The target is bacterial thioredoxin: MAASLEEFIRSSSTPVFVDFWADWCGPCKMVAPSVKKLAGEFKGRLTVVKVNVDQQPAAASRFQVQGIPALMLFKGGEKVWSTAGAVPYPQLKQAVESALR

The starting nanobody, numbered sequentially along its chain: QVQLQESGGGLVQAGGSLRLSCTTSGRTLNNYLMSWFRQAPGEEREFVGAIFWSDGRTYYADSVKGRFTISRDNAKNTFYLQMNSLKTEDTAVYYCAALRIEDGYLDLDEYDYWGQGTQVTVSS

Predicted starting complex, target first:
Amino acid sequence: MAASLEEFIRSSSTPVFVDFWADWCGPCKMVAPSVKKLAGEFKGRLTVVKVNVDQQPAAASRFQVQGIPALMLFKGGEKVWSTAGAVPYPQLKQAVESALR
Amino acid sequence: QVQLQESGGGLVQAGGSLRLSCTTSGRTLNNYLMSWFRQAPGEEREFVGAIFWSDGRTYYADSVKGRFTISRDNAKNTFYLQMNSLKTEDTAVYYCAALRIEDGYLDLDEYDYWGQGTQVTVSS
């Protein structure tokens, strides 16, 4: 089931933003509204995928997720931005805008 | 609740073509990712490709890129898998599936609705 994430990232004609999270992660819940806002603002130009690391441990391992929240942005199959931990919305927006240029 | 029904499966020779259809029951699909999966006997279910209903963007597994295309017909609430240059390894039961996009997010592990499947058999 996790095999489709890598294929999705490679095949996407738009950038893919990945939010690695878990139910037990308080900071994940704090960043969730910002990721939701990002998905809405860039609808049609960005694909946002969330990955529960407890349900998808192979995906978390393959993307070398060491702590959550882990936020990653891919363009053309390549990771072009990432962060560990919650970050403010303007930082998320700037990362996406740079990838869309 | 969305109900999905595949059709168009059958027997085809290698190198041939086949078009599968997935008809949905009566609901707007604008907030859905619609996908094709396949499963050969004794194997795990494998992603084939997908289409965002709202804007028509498509995604394909590497094993089918260039050979398979997905399209949709909004008026019929139907989307298609056109399979060209078929190989014996394409033999499988093909399923359509629907994933609701909630607040702009996709959870690719939890498709909400699945069809019953249609058999595609590619003979040499």

All structures and outcomes here are computed predictions, and none has been measured in an experiment.

Variant 1, Arg100Val + Tyr105Glu + Leu106Val in the binder's CDR3, scores far above the starting design. Tyr105 lay against the target's Val35, Lys36, Val48 and Lys50 and hydrogen bonded to the backbone of Ala32. Glu105 covers less surface but adds a salt bridge to Lys50. Val106 keeps the backbone hydrogen bonds to the target strand at Val48 and Lys50, while giving up the leucine's packing on Phe8 and Val49. Position 100 makes no lasting contact before or after.

The nanobody also shifts, bringing its Leu33 onto target Phe8 and its Phe52 onto Ser11 and Ser12. Binder Arg57, Tyr59 and Asp62 lose contacts with Thr47, Ser12 and Arg10, respectively. An acid between two lysines is a plausible source of the gain, but this variant cannot separate the replacements. All three are carried forward in the parent sequence, the best design so far.

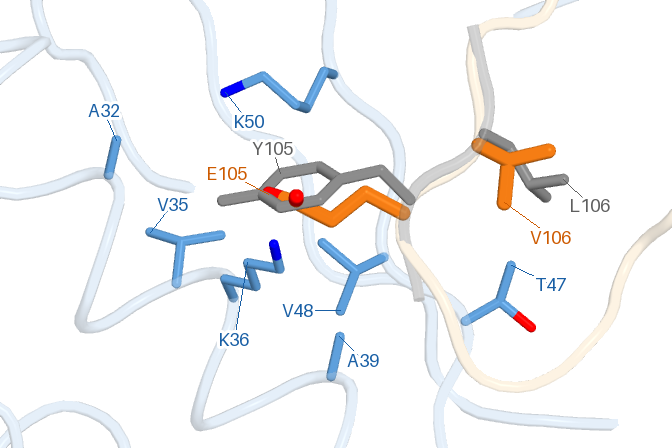
Tyr105Glu and Leu106Val near target Lys36, Val48 and Lys50, with old side chains in gray, new ones in orange and target residues in blue. Only one of the repeated predictions is pictured each time, with dashes for its possible hydrogen bonds; the text follows the consensus of the predictions, so the two can differ.

Variant 2, Glu102Asp in CDR3, ranks higher than the parent sequence. The glutamate had no stable partner, and the shorter aspartate only grazes Lys43 in a target loop, while binder Glu105 comes away from target Val48. These contacts do not explain the gain. Asp102 is kept.

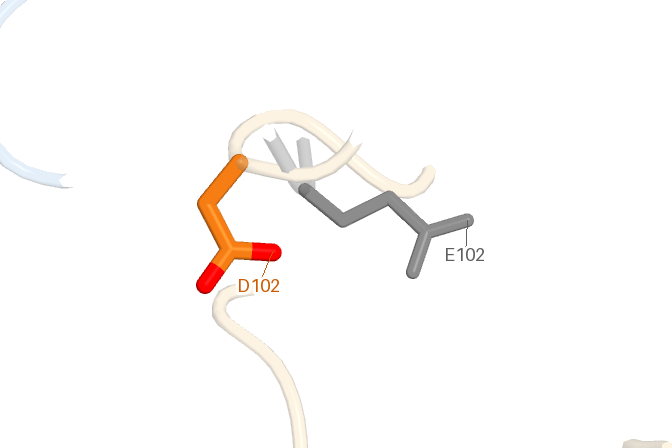
Glu102Asp, with no target residue near enough to be drawn.

Variant 3 restores the original tyrosine through Glu105Tyr, and predicted binding is greatly reduced. The ring adds contact with target Val35 and Val48 and removes a negative charge from the vicinity of Asp19, but it cannot form the salt bridge to Lys50. Pairing with that lysine appears to be worth more than the extra packing. Glu105 stays.

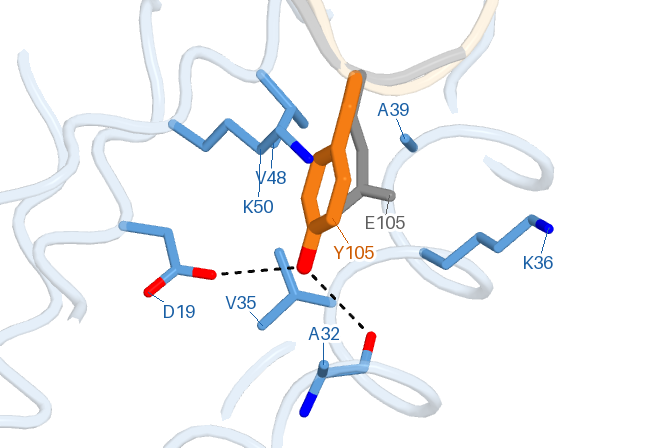
Glu105Tyr among target Asp19, Val35, Lys36, Val48 and Lys50.

Variant 4, Asp55Asn + Asp102Tyr + Leu108Ile, brings a large predicted loss. In the parent sequence, Asp55 of CDR2 and Asp102 only brush target Ser13 and Lys43, respectively, whereas Leu108 of CDR3 rests on a hydrophobic patch formed by the target's Leu5, Phe8 and Val49. The variant cannot be placed reliably on the target. Lost charges, added bulk at 102 or different branching at 108 could each contribute, and none of the replacements is kept.

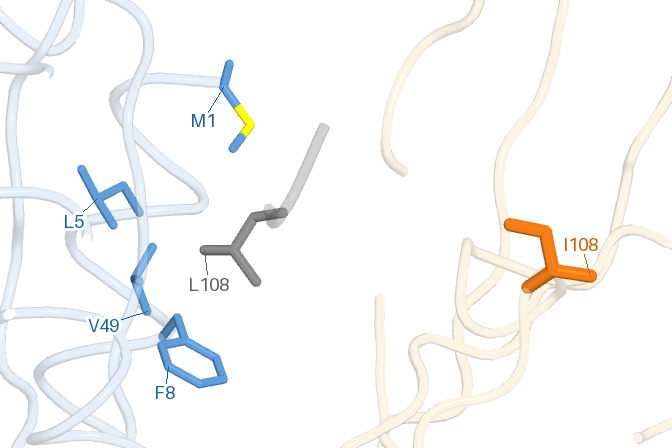
Leu108Ile, overlaid on the pose of the parent sequence, beside target Met1, Leu5, Phe8 and Val49.

Variant 5, Gly104Phe in CDR3, scores far below the parent sequence. Glycine made glancing contact with target Ala39 and Val48. Phenylalanine reaches target Gly40, but the neighbouring binder residue Glu105 loses its salt bridge to Lys50. The bulky ring may push the loop out of the shape that supports this pair, and the glycine is retained.

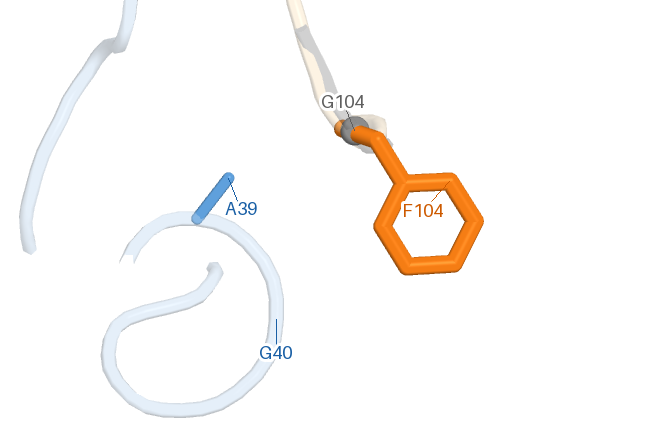
Gly104Phe next to target Ala39 and Gly40.

With variant 6, Asp109Ser in CDR3, predicted binding is improved. Aspartate sat against target Met1 and Gln56 and hydrogen bonded to the latter, whereas serine only skims them. Elsewhere, binder Glu105 is no longer close to the like-charged target Asp19. That relief may help, as may removing a charge that is costly to take out of water, though neither explanation is established. Ser109 joins the parent sequence.

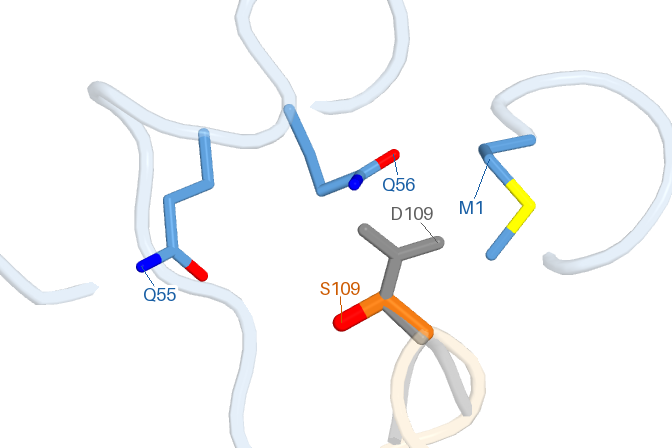
Asp109Ser beside target Met1, Gln55 and Gln56.

Variant 7, Tyr59Asp in CDR2, ranks much lower and is dropped. The tyrosine lay across Glu7, Phe8 and Ser11 on the target's first helix, and with aspartate there is no dependable model of the complex. The likely costs are the loss of a broad aromatic surface and the arrival of a negative charge near Glu7.

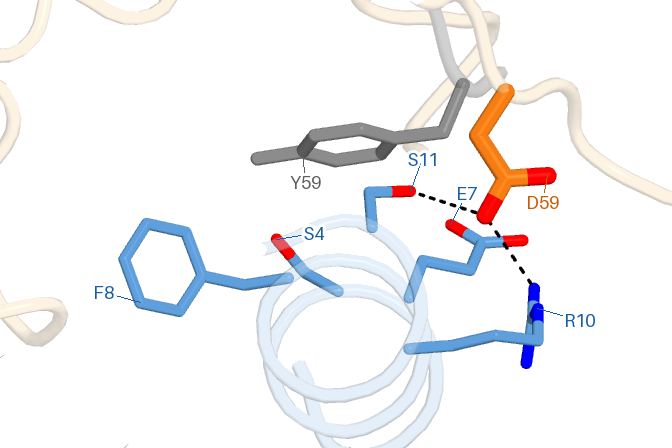
Tyr59Asp with target Ser4, Glu7, Phe8, Arg10 and Ser11.

Variant 8 applies Glu105Tyr with Ser109 now in place, and the result is a large predicted loss. Tyrosine spreads over target Asp19, Val35, Lys36, Val48 and Lys50, and hydrogen bonds to Asp19 and the Ala32 backbone. Binder Asp107 also meets Lys50. However, the salt bridge from position 105 is gone, and binder Val106 loses the contact with target Val49 that it makes in the current parent sequence. A richer set of contacts does not seem to make up for the charge pair, so Glu105 remains.

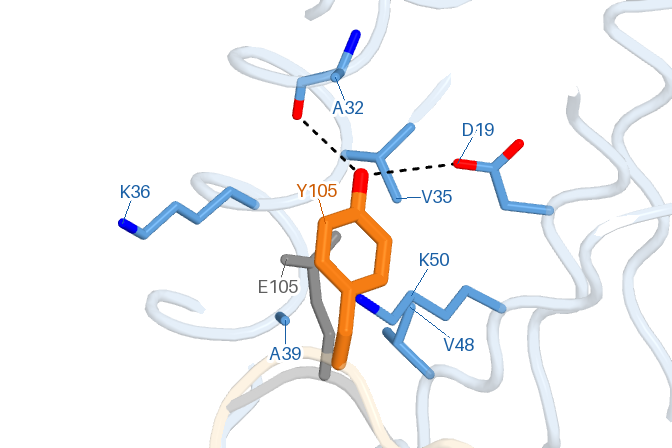
Glu105Tyr surrounded by target Asp19, Ala32, Val35, Lys36, Val48 and Lys50.

Variant 9, Asp102Ile, scores far below the parent sequence. Aspartate made only faint contact with target Lys43 and Gly44, yet isoleucine leaves the binding mode uncertain. Such light contacts cannot account for the size of the loss. A short acidic side chain may support the conformation of CDR3 or suit the nearby positive charge, which would also fit its advantage over glutamate. Asp102 stays.

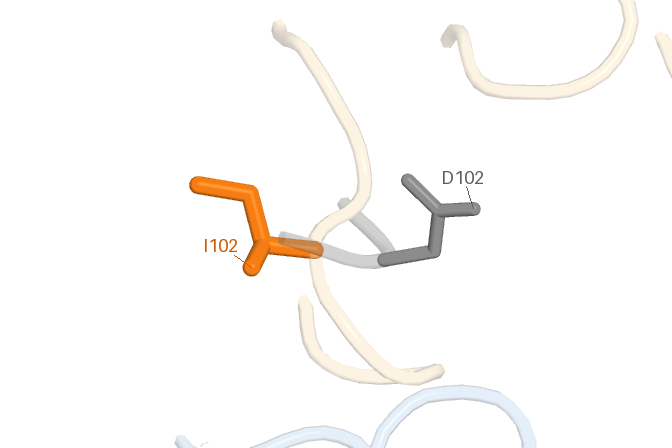
Asp102Ile, overlaid on the pose of the parent sequence, with no target residue close enough to show.

For variant 10, Phe52Ile + Glu105Tyr + Ser109Arg, predicted binding is sharply reduced. Phe52 of CDR2 covered target Phe8, Ser11 and Ser12, Glu105 paired with Lys50, and Ser109 lay at the edge of Met1 and Gln56. The new contacts are too uncertain to read. Because Glu105Tyr causes a large loss alone, this result says little about the other two replacements. The parent sequence stands.

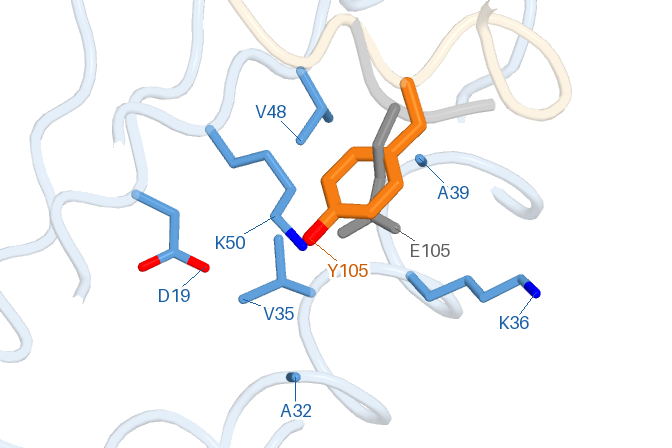
Glu105Tyr shown with target Asp19, Lys36, Val48 and Lys50.

Variant 11, Ile101Phe + Asp103Ser + Gly104Ser in CDR3, ranks far lower and is set aside. Isoleucine lightly touched target Phe8 and Thr47, and the larger phenylalanine brushes only Thr47. Ser103 loses the aspartate's salt bridge to target Lys43, while Ser104 adds just a faint contact with Lys36. Binder Asp102 gains a backbone hydrogen bond to Lys43, and Val106 slips off target Val49. The missing salt bridge is a reasonable suspect, but replacing the flexible glycine could matter too.

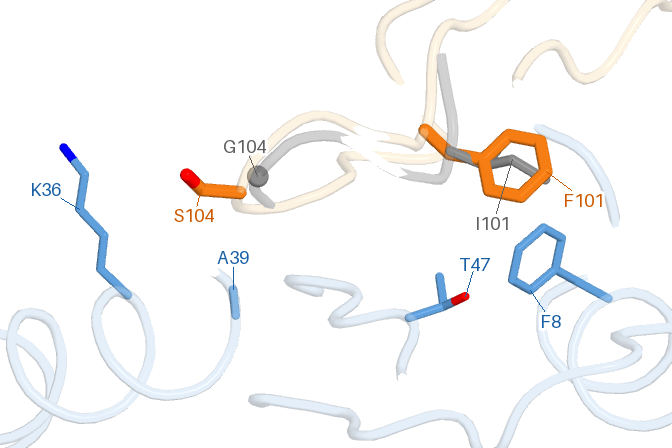
Gly104Ser and Ile101Phe near target Phe8, Lys36, Ala39 and Thr47.

Variant 12, Phe52Thr, gives a large predicted loss. The phenylalanine rested on target Phe8, Ser11 and Ser12, and with threonine the nanobody has no well-defined position. A small polar side chain probably cannot fill the space against Phe8 as the ring does. Phe52 is retained.

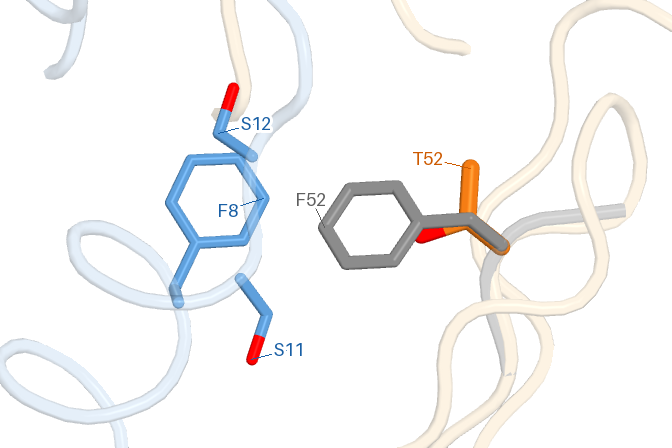
Phe52Thr, overlaid on the pose of the parent sequence, facing target Phe8, Ser11 and Ser12.

Variant 13, Arg57Ser + Glu105Leu + Leu108Ser, scores far below the parent sequence. Arg57 of CDR2 only grazed target Ser11 and Ser13, but Glu105 supplied the charge for Lys50, and Leu108 covered Leu5, Phe8 and Val49. No trustworthy arrangement emerges for the variant. Putting a hydrophobic residue at a charged site and a polar one at a hydrophobic site could both hurt, although their shares are unknown. Nothing is carried forward.

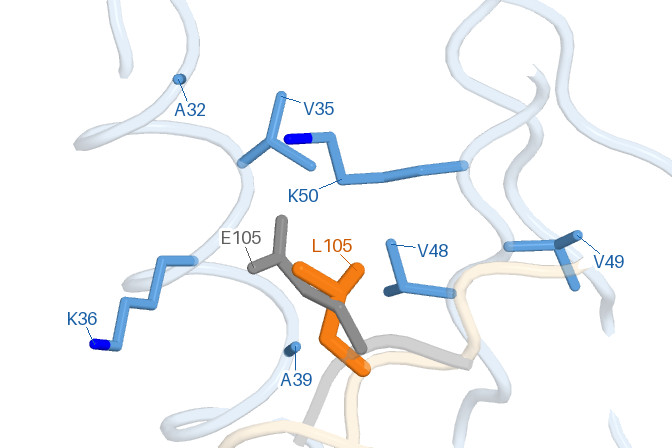
Glu105Leu alongside target Val35, Lys36, Val48 and Lys50.

In variant 14, Ile101Leu + Glu105Tyr + Ser109Gly, predicted binding is greatly reduced. Leu101 makes fuller contact with target Phe8 than isoleucine did, and Gly109 stays as peripheral as serine. Binder Gly104 gains a backbone hydrogen bond with target Val48. Tyr105 lies on Lys36, Ala39 and Val48 with no salt bridge to Lys50, and binder Asp103 loses its own bridge to Lys43. The lost charge pairs may outweigh the added contacts, in line with the single Glu105Tyr variants. The parent sequence is kept.

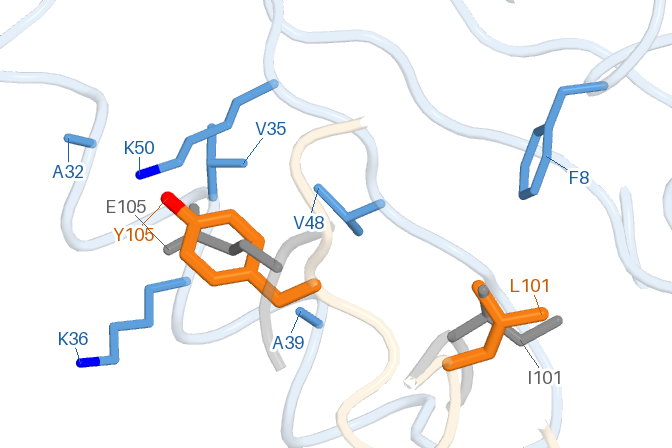
Glu105Tyr and Ile101Leu with target Phe8, Lys36, Ala39, Val48 and Lys50.

Variant 15, Val106Asp, ranks much lower. Valine paired its backbone with target Val48 and Lys50 and laid its side chain on Val49, whereas the aspartate variant cannot be positioned with confidence. Aspartate is generally a poor strand former and is costly to bury, so it probably undermines a pairing that both leucine and valine support. Val106 stays.

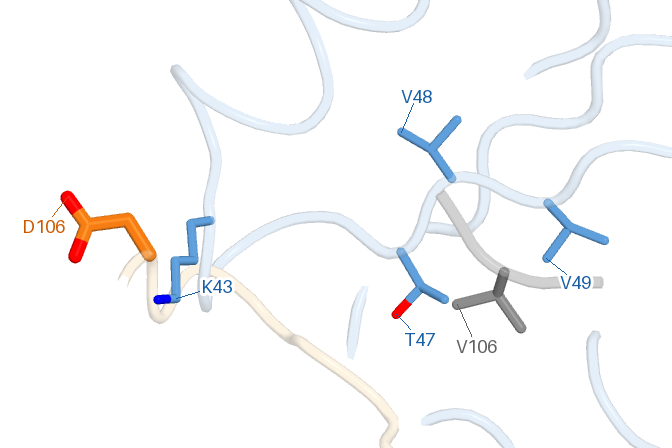
Val106Asp, overlaid on the pose of the parent sequence, near target Lys43, Thr47, Val48 and Val49.

Variant 16, Tyr59Asn + Asp103Gln + Glu105Ile, produces a large predicted loss and is not kept. Asn59 still reaches target Ser11 but loses the tyrosine's contact with Glu7 and Phe8. Gln103 exchanges the salt bridge to Lys43 for packing and a hydrogen bond with Lys36. Ile105 touches Lys36, Val48 and Lys50 but has no charge to offer them. Binder Phe52 also leaves target Ser11 and Ser12, and Val106 leaves Val49. With aromatic packing and charge pairing weakened together, no single replacement can be blamed.

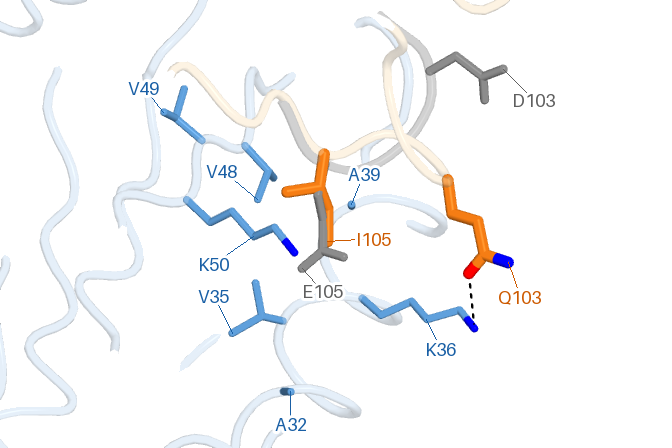
Glu105Ile and Asp103Gln near target Val35, Lys36, Val48 and Lys50.

The best design overall is variant 6, which carries Arg100Val + Glu102Asp + Tyr105Glu + Leu106Val + Asp109Ser. It ranks far higher than the starting nanobody, and its interface is predicted with confidence.

Its sequence: QVQLQESGGGLVQAGGSLRLSCTTSGRTLNNYLMSWFRQAPGEEREFVGAIFWSDGRTYYADSVKGRFTISRDNAKNTFYLQMNSLKTEDTAVYYCAALVIDDGEVDLSEYDYWGQGTQVTVSS

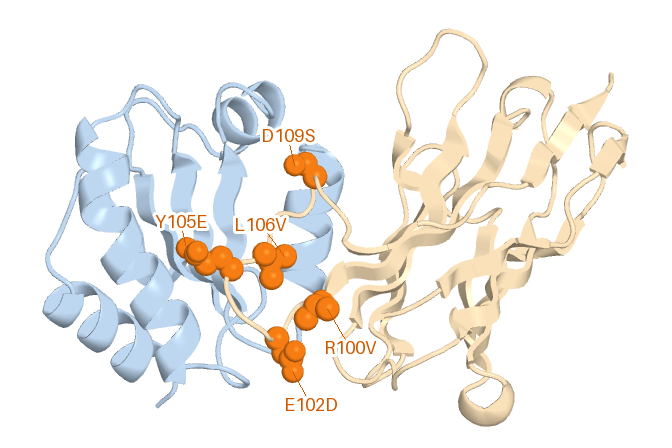
The whole final complex, with the target in pale blue, the binder in pale orange and the side chains that differ from the start as orange spheres.

The predictions favor a binder whose CDR3 pairs backbone to backbone with the target strand from Val48 to Lys50. A hydrophobic, strand-compatible residue such as valine suits binder position 106, and leucine at 108 covers the target's Leu5, Phe8 and Val49. Aromatic side chains at binder positions 52 and 59 are favored around target Phe8 and Ser11. Binder Leu33 on Phe8, Phe47 on Ser4 and a salt bridge from Lys65 to Glu7 complete the modelled interface, although these positions are untested.

The predictions also favor acids facing the target's lysines. The clearest case is binder Glu105 with Lys50, while the evidence for Asp103 with Lys43 comes only from combined replacements. Among the residues tried, aspartate does best at binder position 102, glycine at 104 and serine at 109, even though each makes little contact. The changes to avoid are small polar residues in place of the CDR2 rings at 52 and 59, aspartate at 106, a hydrophobic residue at 102, bulk at 104, and giving up the charge at 105 for more packing.